# Designing a minibinder against the ascorbate-specific PTS system EIIA component

The binder covers a surface where loops bearing tyrosine, histidine and isoleucine meet a helical face of mostly small or aliphatic side chains, with aspartates at the rim. This surface belongs to the target, the ascorbate-specific PTS system EIIA component from Eubacteriales.

Target sequence: MNNIYCKTNLSADSWQDSIRKAALPLIQNNYIEKRYIDSMICSVLEYGPYIVIDKGIALAHARPNDGVLKTGIALATFTPAVKFGSENDPVKIMIVLAAAGDNEHVELLAFIADLLGDENSIKEILSATDDEQLNSKVRGICYE

Starting binder, 76 residues: MKTIDELAELAAELFKDSKPEVLLAIDEFLKERFGLEWPRASVIGAAVLIKAINSEDKEETIREKLEEYKEWLEKQ

Folding the sequences together gives this model.
């Protein structure tokens, strides 16, 4: 499996800022180009906050051709939680997904569902006090 | 083209072996019925999967969630 970059208790000035901040580790580690972030934001502007898929959870991604260099995931928690204008607001957990191809995309989505489909896992993620603890909890849930 | 009831039944069976195949089945339905593609289609697939993964009745959960998204898509 690919690297998961974890950031704990981020704050954001806007929902756009939340996407930028959650994606930053993928930029810094050369998983995505900046235009990938632009594409994710533009998709929300065009179609509304469809990325807020469950209570407090957002899943941001775009097409591989929008600037994915390597397959990977960033997971961020937000304090305070971020308002997108969705019925599922406010967002506490954001996943940024970068998939280099269709096969990798489907595998990453299944992986994310395993991570986020269990309320105990959500509680563990939200209980993390720093990035290292969050990373340890996420890896413990996903890689047993 | 599958109905939602038929998709939910198939997806619940696929769930026993392969979550990626659940996602592919939902993706095919969304493309055929609504012409919906990545990234909106994949977010819907993930949302359905997240709700169903620890549900007591996966078929019913998948059906209900898919009906919810169908209504949303028809309003756009």
């Amino acid at each position: 499996m690919n690297n998961i970059y974890c950031k704990t208790n981020l704050s954001a000035d806007s929902w756009q800022d939340s996407i930028r901040k959650a994606a930053l580790p993928l930029i810094q580690n050369n998983y995505i180009e900046k235009r990938y972030i632009d594409s994710m934001i533009c998709s929300v502007l065009e179609y509304g906050p469809y990325i807020v898929i469950d209570k407090g959870i957002a899943l941001a991604h775009a097409r591989p051709n929008d600037g994915v260099l390597k397959t990977g995931i960033a997971l961020a928690t937000f304090t305070p939680a971020v308002k997108f204008g969705s019925e599922n607001d406010p967002v506490k957990i954001m996943i940024v997904l970068a998939a280099a191809g269709d096969n990798e995309h489907v595998e990453l989505l299944a992986f994310i569902a395993d991570l986020l489909g269990d309320e105990n896992s959500i509680k563990e993620i939200l209980s993390a006090t720093d990035d290292e603890q969050l990373n340890s909890k996420v890896r413990g849930i996903c890689y047993e | 083209m599958k109905t939602i009831d038929e998709l939910a039944e198939l997806a619940a069976e696929l769930f026993k072996d392969s979550k990626p195949e659940v996602l592919l089945a939902i993706d095919e339905f969304l493309k055929e019925r609504f012409g919906l593609e990545w990234p909106r289609a994949s977010v819907i697939g993930a949302a359905v999967l997240i709700k169903a993964i620890n549900s007591e009745d996966k078929e019913e959960t998948i059906r209900e969630k898919l009906e919810e998204y169908k209504e949303w898509l028809e309003k756009q």

All structures and binding changes described here are computed predictions, not experimental observations. Each variant is compared with the parent, meaning the best design up to that point.

## The helical face and neighboring loops

Binder Ile50 rests against target Ile53, Ala113 and Leu116. With methionine in its place, is the variant predicted to bind more strongly or more weakly than the parent?

Prediction: Neither, it is about on par, and the parent stays. Methionine meets the same residues, suggesting that either hydrophobic side chain suits this patch.

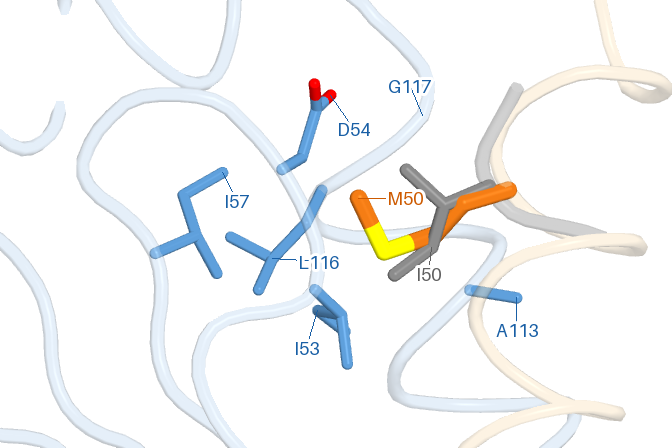
Methionine (orange) in place of binder Ile50 (gray), with target residues in blue, including Ile53, Ala113 and Leu116. Each close-up shows one of several predicted models, with close polar atoms joined by dashes; only those that persist from model to model count as bonds in the text.

The binder's own Ile53 lies across target Ala113, Asp114 and Gly117. Is a variant with valine there expected to be a stronger binder?

Prediction: No, it binds about as well, and isoleucine stays. Valine reaches only target Gly117, so the other contacts seem to add little.

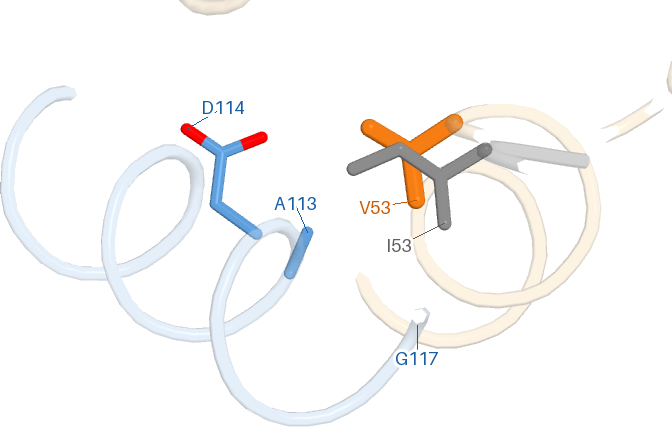
Valine in place of binder Ile53, beside target Ala113, Asp114 and Gly117.

Binder Tyr69, in the fourth helix, just grazes target Ile53. In what direction, if any, would phenylalanine in its place move predicted binding?

Prediction: Downward. Phenylalanine makes no lasting target contact, binder Ile50 leaves target Ile53, and binder Trp72 leaves target Tyr50. The tyrosine hydroxyl may help position these neighbors.

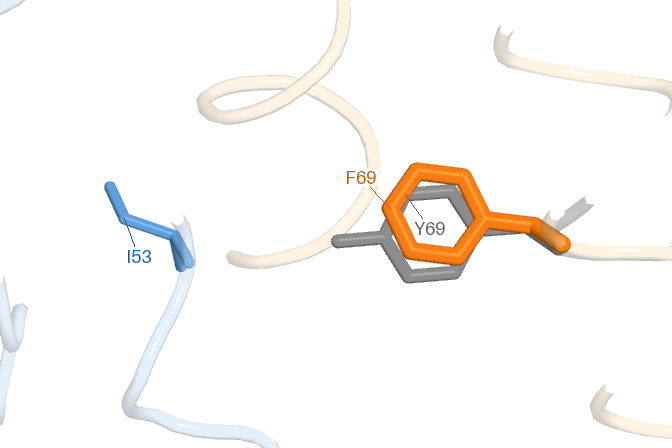
Phenylalanine in place of binder Tyr69, with target Ile53.

## Around the target's tyrosines and histidines

Binder Arg40, early in the third helix, lies against target Tyr47 and Tyr50. Does tyrosine in its place give a stronger or weaker modelled binder?

Prediction: Weaker. Tyrosine touches both rings and hydrogen-bonds to the backbone of target Tyr47, but binder Ser42 loses its bond to target His105. Arginine's positive charge may suit the electron-rich rings better than another aromatic does.

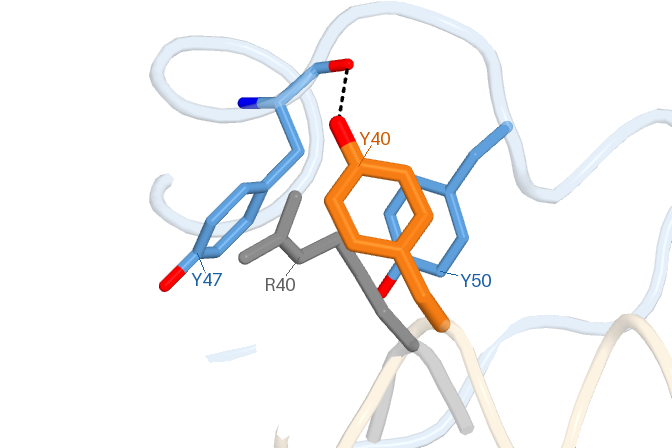
Tyrosine in place of binder Arg40, beside target Tyr47 and Tyr50.

Binder Ser42 hydrogen-bonds to target His61 and His105. Is the variant with glutamate in place of Ser42 predicted to be stronger?

Prediction: No, it is far weaker. Glutamate bonds to target His105 and touches Leu109 but gives up His61, while binder Trp38 loses its backbone hydrogen bond to target Arg63. A long, charged side chain probably crowds this spot and is costly to bury.

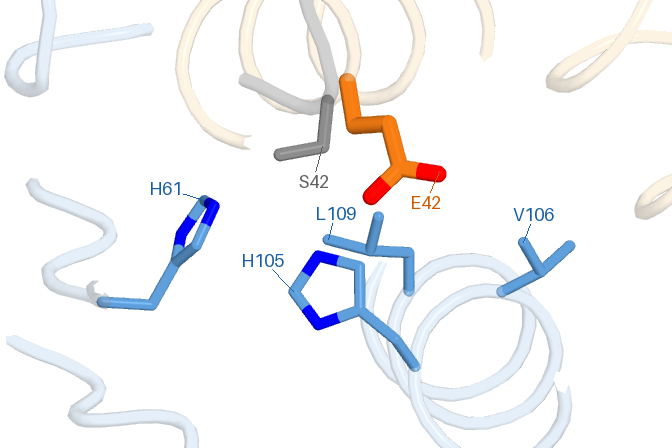
Glutamate in place of binder Ser42, among target His61, His105, Val106 and Leu109.

Nearby, Leu24 in the binder's second helix touches target Val106. Which way, if any, would valine in place of Leu24 shift computed binding?

Prediction: It stays put, and leucine remains. Valine still reaches target Val106, so a shorter hydrophobic side chain appears sufficient.

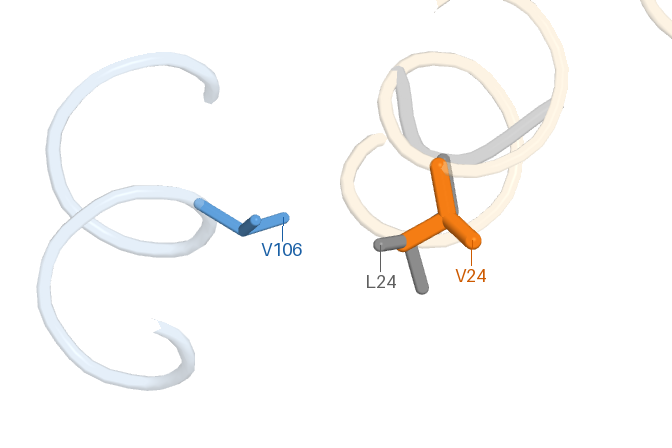
Valine in place of binder Leu24, beside target Val106.

Binder Val43, in the third helix, sits against target Tyr50 and His61. Is a variant with glutamine there expected to be stronger or weaker than the parent?

Prediction: Weaker. Glutamine keeps both contacts and adds hydrogen bonds to target His61 and the Leu59 backbone, but binder Ser42 loses hold of target His105. The extra length may disturb more than the new bonds repay.

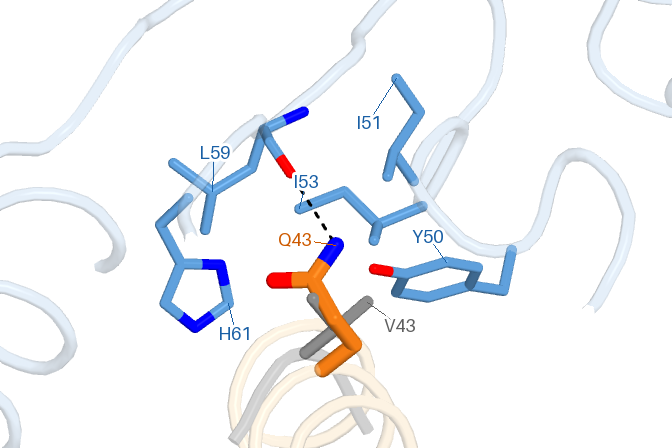
Glutamine in place of binder Val43, near target Tyr50, Leu59 and His61.

Binder Glu37, in the loop before the third helix, has no persistent target contact. Does aspartate in place of Glu37 make a stronger predicted binder?

Prediction: Yes, stronger, and this variant becomes the parent. Aspartate touches target Tyr47, while binder Pro39 gains contact with target Tyr50 and a backbone hydrogen bond to His61. Some contacts lapse, including the bond from binder Trp38 to target Arg63. Aspartate often caps the start of a helix, and may seat this one better.

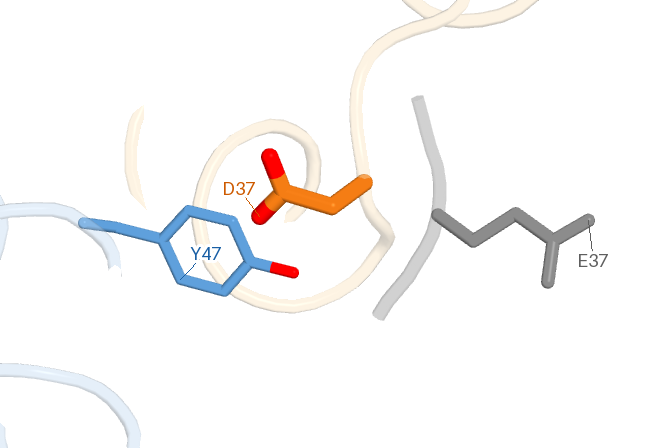
Aspartate in place of binder Glu37, beside target Tyr47.

In this parent, binder Ser42 only brushes target His61, His105 and Leu109. In what direction, if any, would proline in its place move modelled binding?

Prediction: Downward. Proline presses on target His61, and binder Asp37 loses target Tyr47. Proline lacks both a hydroxyl and a backbone NH, and probably distorts the helix where space is tight.

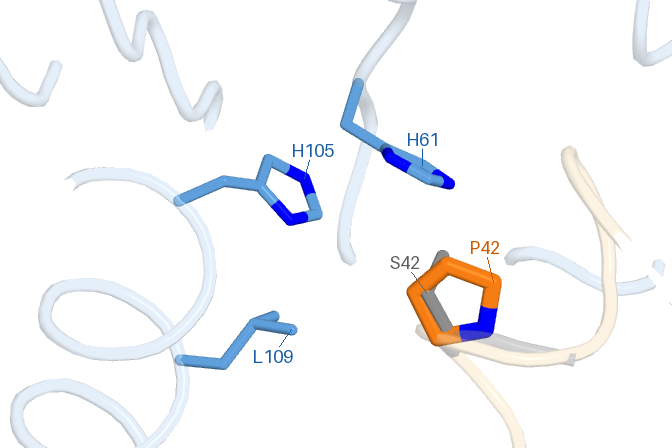
Proline in place of binder Ser42, near target His61, His105 and Leu109.

Binder Val43 still contacts target Tyr50 and His61. With threonine in its place, is predicted binding stronger or weaker?

Prediction: Neither, it is about level, and valine stays. Threonine touches target Tyr50 and hydrogen-bonds to His61, which loses its bond to the backbone of binder Pro39. A valine-like shape likely preserves the fit while one bond replaces another.

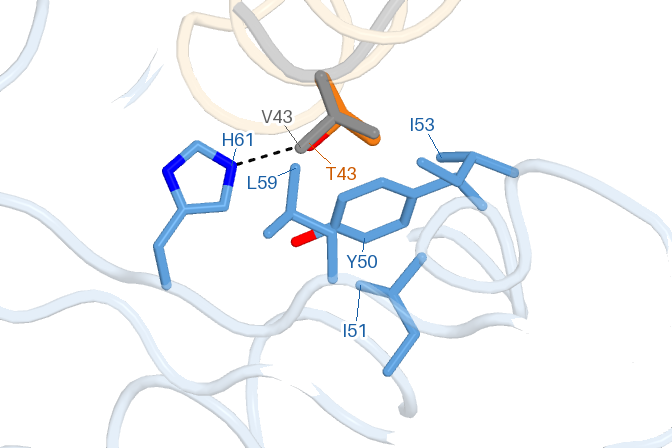
Threonine in place of binder Val43, near target Tyr50 and His61.

## The two ends of the binder's third helix

Binder Ile53 ends the helix against target Ala113, Asp114 and Gly117. Is a variant with tyrosine there computed to be stronger?

Prediction: No, it binds about as well and is not kept. Tyrosine trades target Ala113 for Asp118, and binder Asn54 loses its hydrogen bond to the backbone of target Gly117. This edge seems open enough for side chains of quite different sizes.

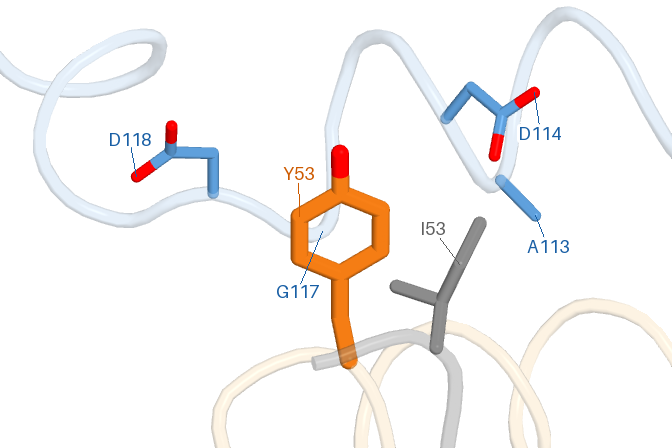
Tyrosine in place of binder Ile53, with target Ala113, Asp114, Gly117 and Asp118.

Near the other end, binder Arg40 leans on target Tyr47 and Tyr50. Which way, if any, would methionine in its place move expected binding?

Prediction: Downward. Methionine keeps both contacts, and binder Asp37 even gains a hydrogen bond to target Tyr47 and a salt bridge to target Arg63. The contacts do not explain the decline, though methionine, like tyrosine, removes the positive charge beside the rings.

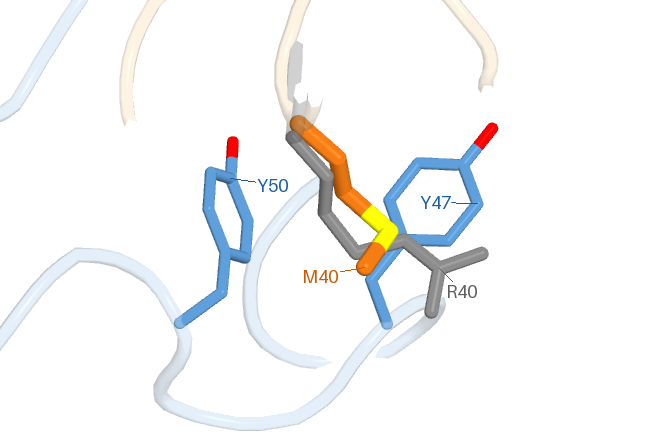
Methionine in place of binder Arg40, beside target Tyr47 and Tyr50.

Binder Val43 nestles against target Tyr50 and His61. Does phenylalanine in its place give a stronger or weaker predicted binder?

Prediction: Weaker. The ring meets target Tyr50 and Ile51 but leaves His61, and binder Asp37 and Pro39 lose their tyrosine contacts. Taken with glutamine and threonine, this suggests a site sized for a small, branched side chain.

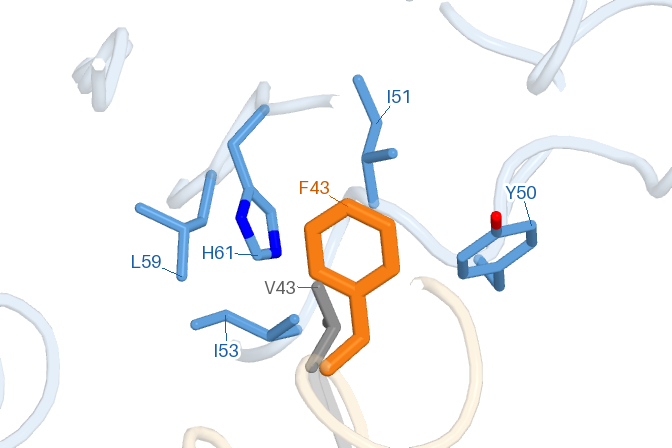
Phenylalanine in place of binder Val43, near target Tyr50, Ile51 and His61.

Binder Pro39 touches target Tyr50 and bonds through its backbone to target His61. Is the variant with asparagine in place of Pro39 expected to be stronger?

Prediction: Yes, stronger, and it becomes the parent, with Asp37 retained. Asparagine preserves both interactions and also reaches target Tyr47, while binder Ala46 settles against target Leu109. A less rigid residue may let the helix lie closer along the target, with its flat amide beside the rings.

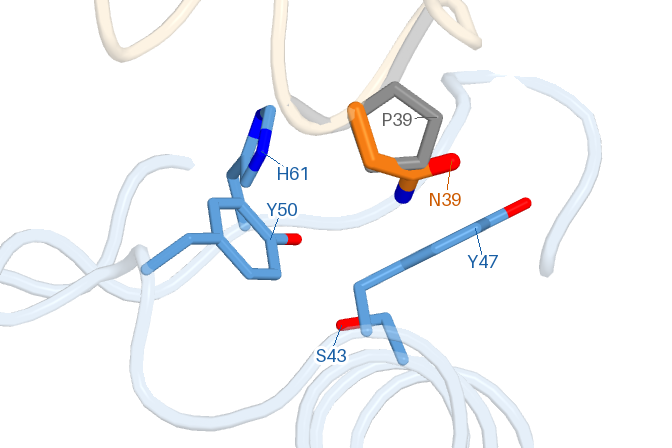
Asparagine in place of binder Pro39, with target Ser43, Tyr47, Tyr50 and His61.

## The flanks of the interface

Binder Ile50 now touches target Ala113 and Leu116. In what direction, if any, would methionine in its place move this parent's predicted binding?

Prediction: In neither direction, so isoleucine stays. Methionine also reaches target Ile53 and Asp54, but the cost of ordering a flexible side chain may offset that gain.

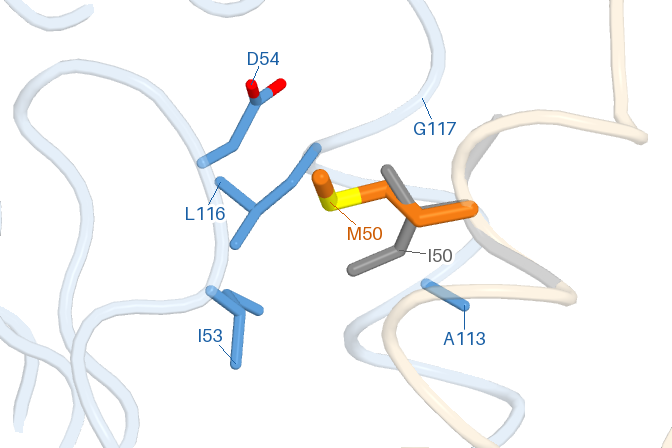
Methionine in place of binder Ile50, near target Ile53, Asp54, Ala113 and Leu116.

Binder Leu24 rests on target Val106. With proline in its place, is the modelled binder stronger or weaker than the parent?

Prediction: Weaker. Proline keeps that contact, but packing is lost between binder Lys19 and target Asp114, and between binder Pro20 and target Ala110. Since valine is tolerated here, distortion of the second helix is a likelier cause than smaller size.

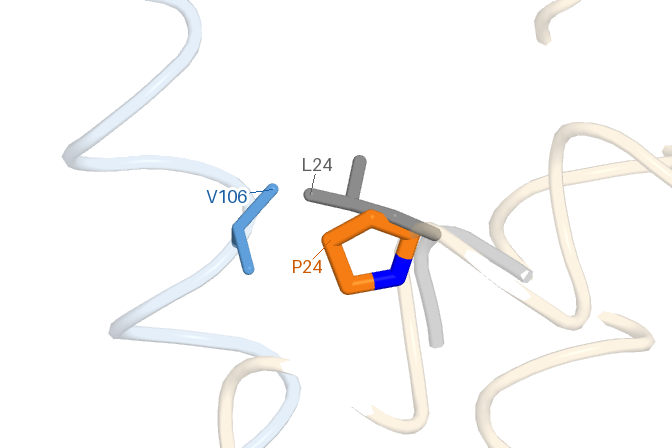
Proline in place of binder Leu24, beside target Val106.

Binder Trp38 spreads over target His61, Ala62, Arg63, Pro64 and His105. Is a variant with glutamate there predicted to be stronger?

Prediction: No, it is weaker. Glutamate finds no stable partner, even in target Arg63. Binder Asn39 gains a hydrogen bond to target Ser43 but leaves Tyr47, and binder Ala46 leaves target Leu109. The broad indole ring probably supplies packing that a carboxylate cannot.

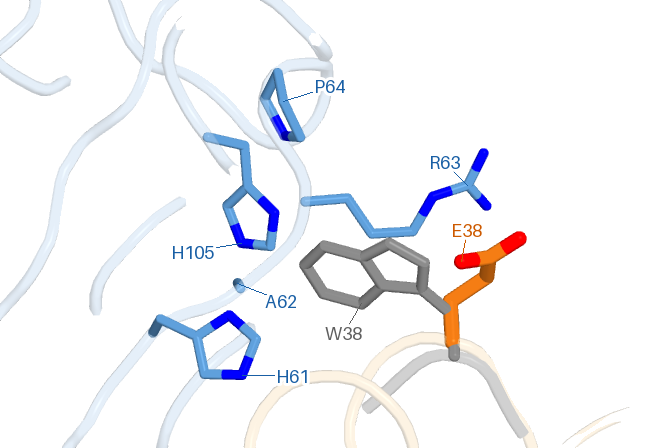
Glutamate in place of binder Trp38, with target His61, Ala62, Arg63, Pro64 and His105.

Binder Ile53 still covers target Ala113, Asp114 and Gly117. Which way, if any, would valine in its place shift this parent's computed binding?

Prediction: It holds about steady, and the parent stays. Valine again touches only target Gly117, supporting the idea of a tolerant edge.

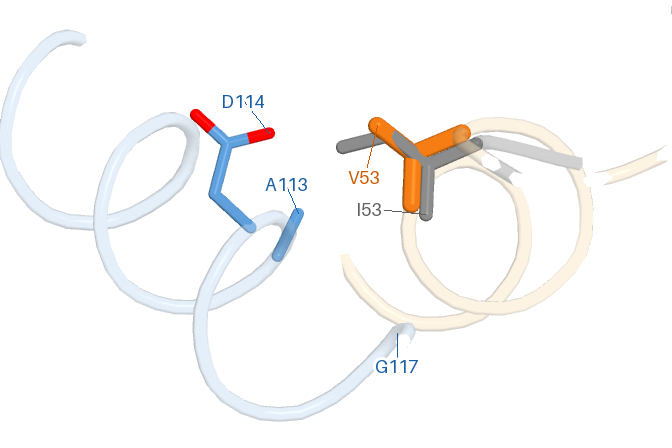
Valine in place of binder Ile53, near target Ala113, Asp114 and Gly117.

## The whole interface

The best design carries aspartate in place of Glu37 and asparagine in place of Pro39. It is predicted to bind far better than the starting design, and its interface is modelled with confidence.

Final sequence: MKTIDELAELAAELFKDSKPEVLLAIDEFLKERFGLDWNRASVIGAAVLIKAINSEDKEETIREKLEEYKEWLEKQ

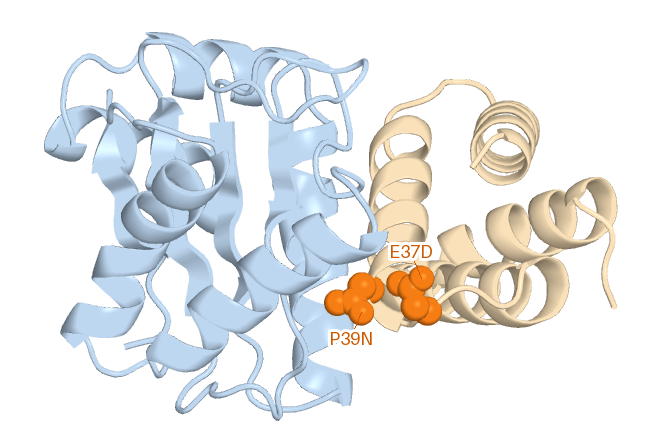
The final complex, with the target pale blue, the binder pale orange, and the changed side chains Asp37 and Asn39 as orange spheres.

The predictions favor a binder that fits the start of its third helix closely against the target's tyrosines and histidines. On the binder, that means aspartate at 37 and asparagine at 39 beside target Tyr47, tryptophan at 38 over the target's His61 loop, and arginine at 40 against target Tyr47 and Tyr50. Small side chains are favored just beyond, with serine at binder position 42 and valine or threonine at 43.

The flanks appear more forgiving, accepting leucine or valine at binder position 24, isoleucine or methionine at 50, and isoleucine, valine or tyrosine at 53. Modelled salt bridges join binder Lys19 to target Asp114 and binder Lys51 to target Asp54, though no variant tests their worth.

In the binder, the predictions disfavor glutamate at 42 most of all, along with proline at 24 or 42, larger side chains at 43, glutamate at 38, tyrosine or methionine at 40, and removal of the Tyr69 hydroxyl. Extra hydrogen bonds alone do not ensure better predicted binding, so side chains are best judged by how they and their neighbors fit the target together.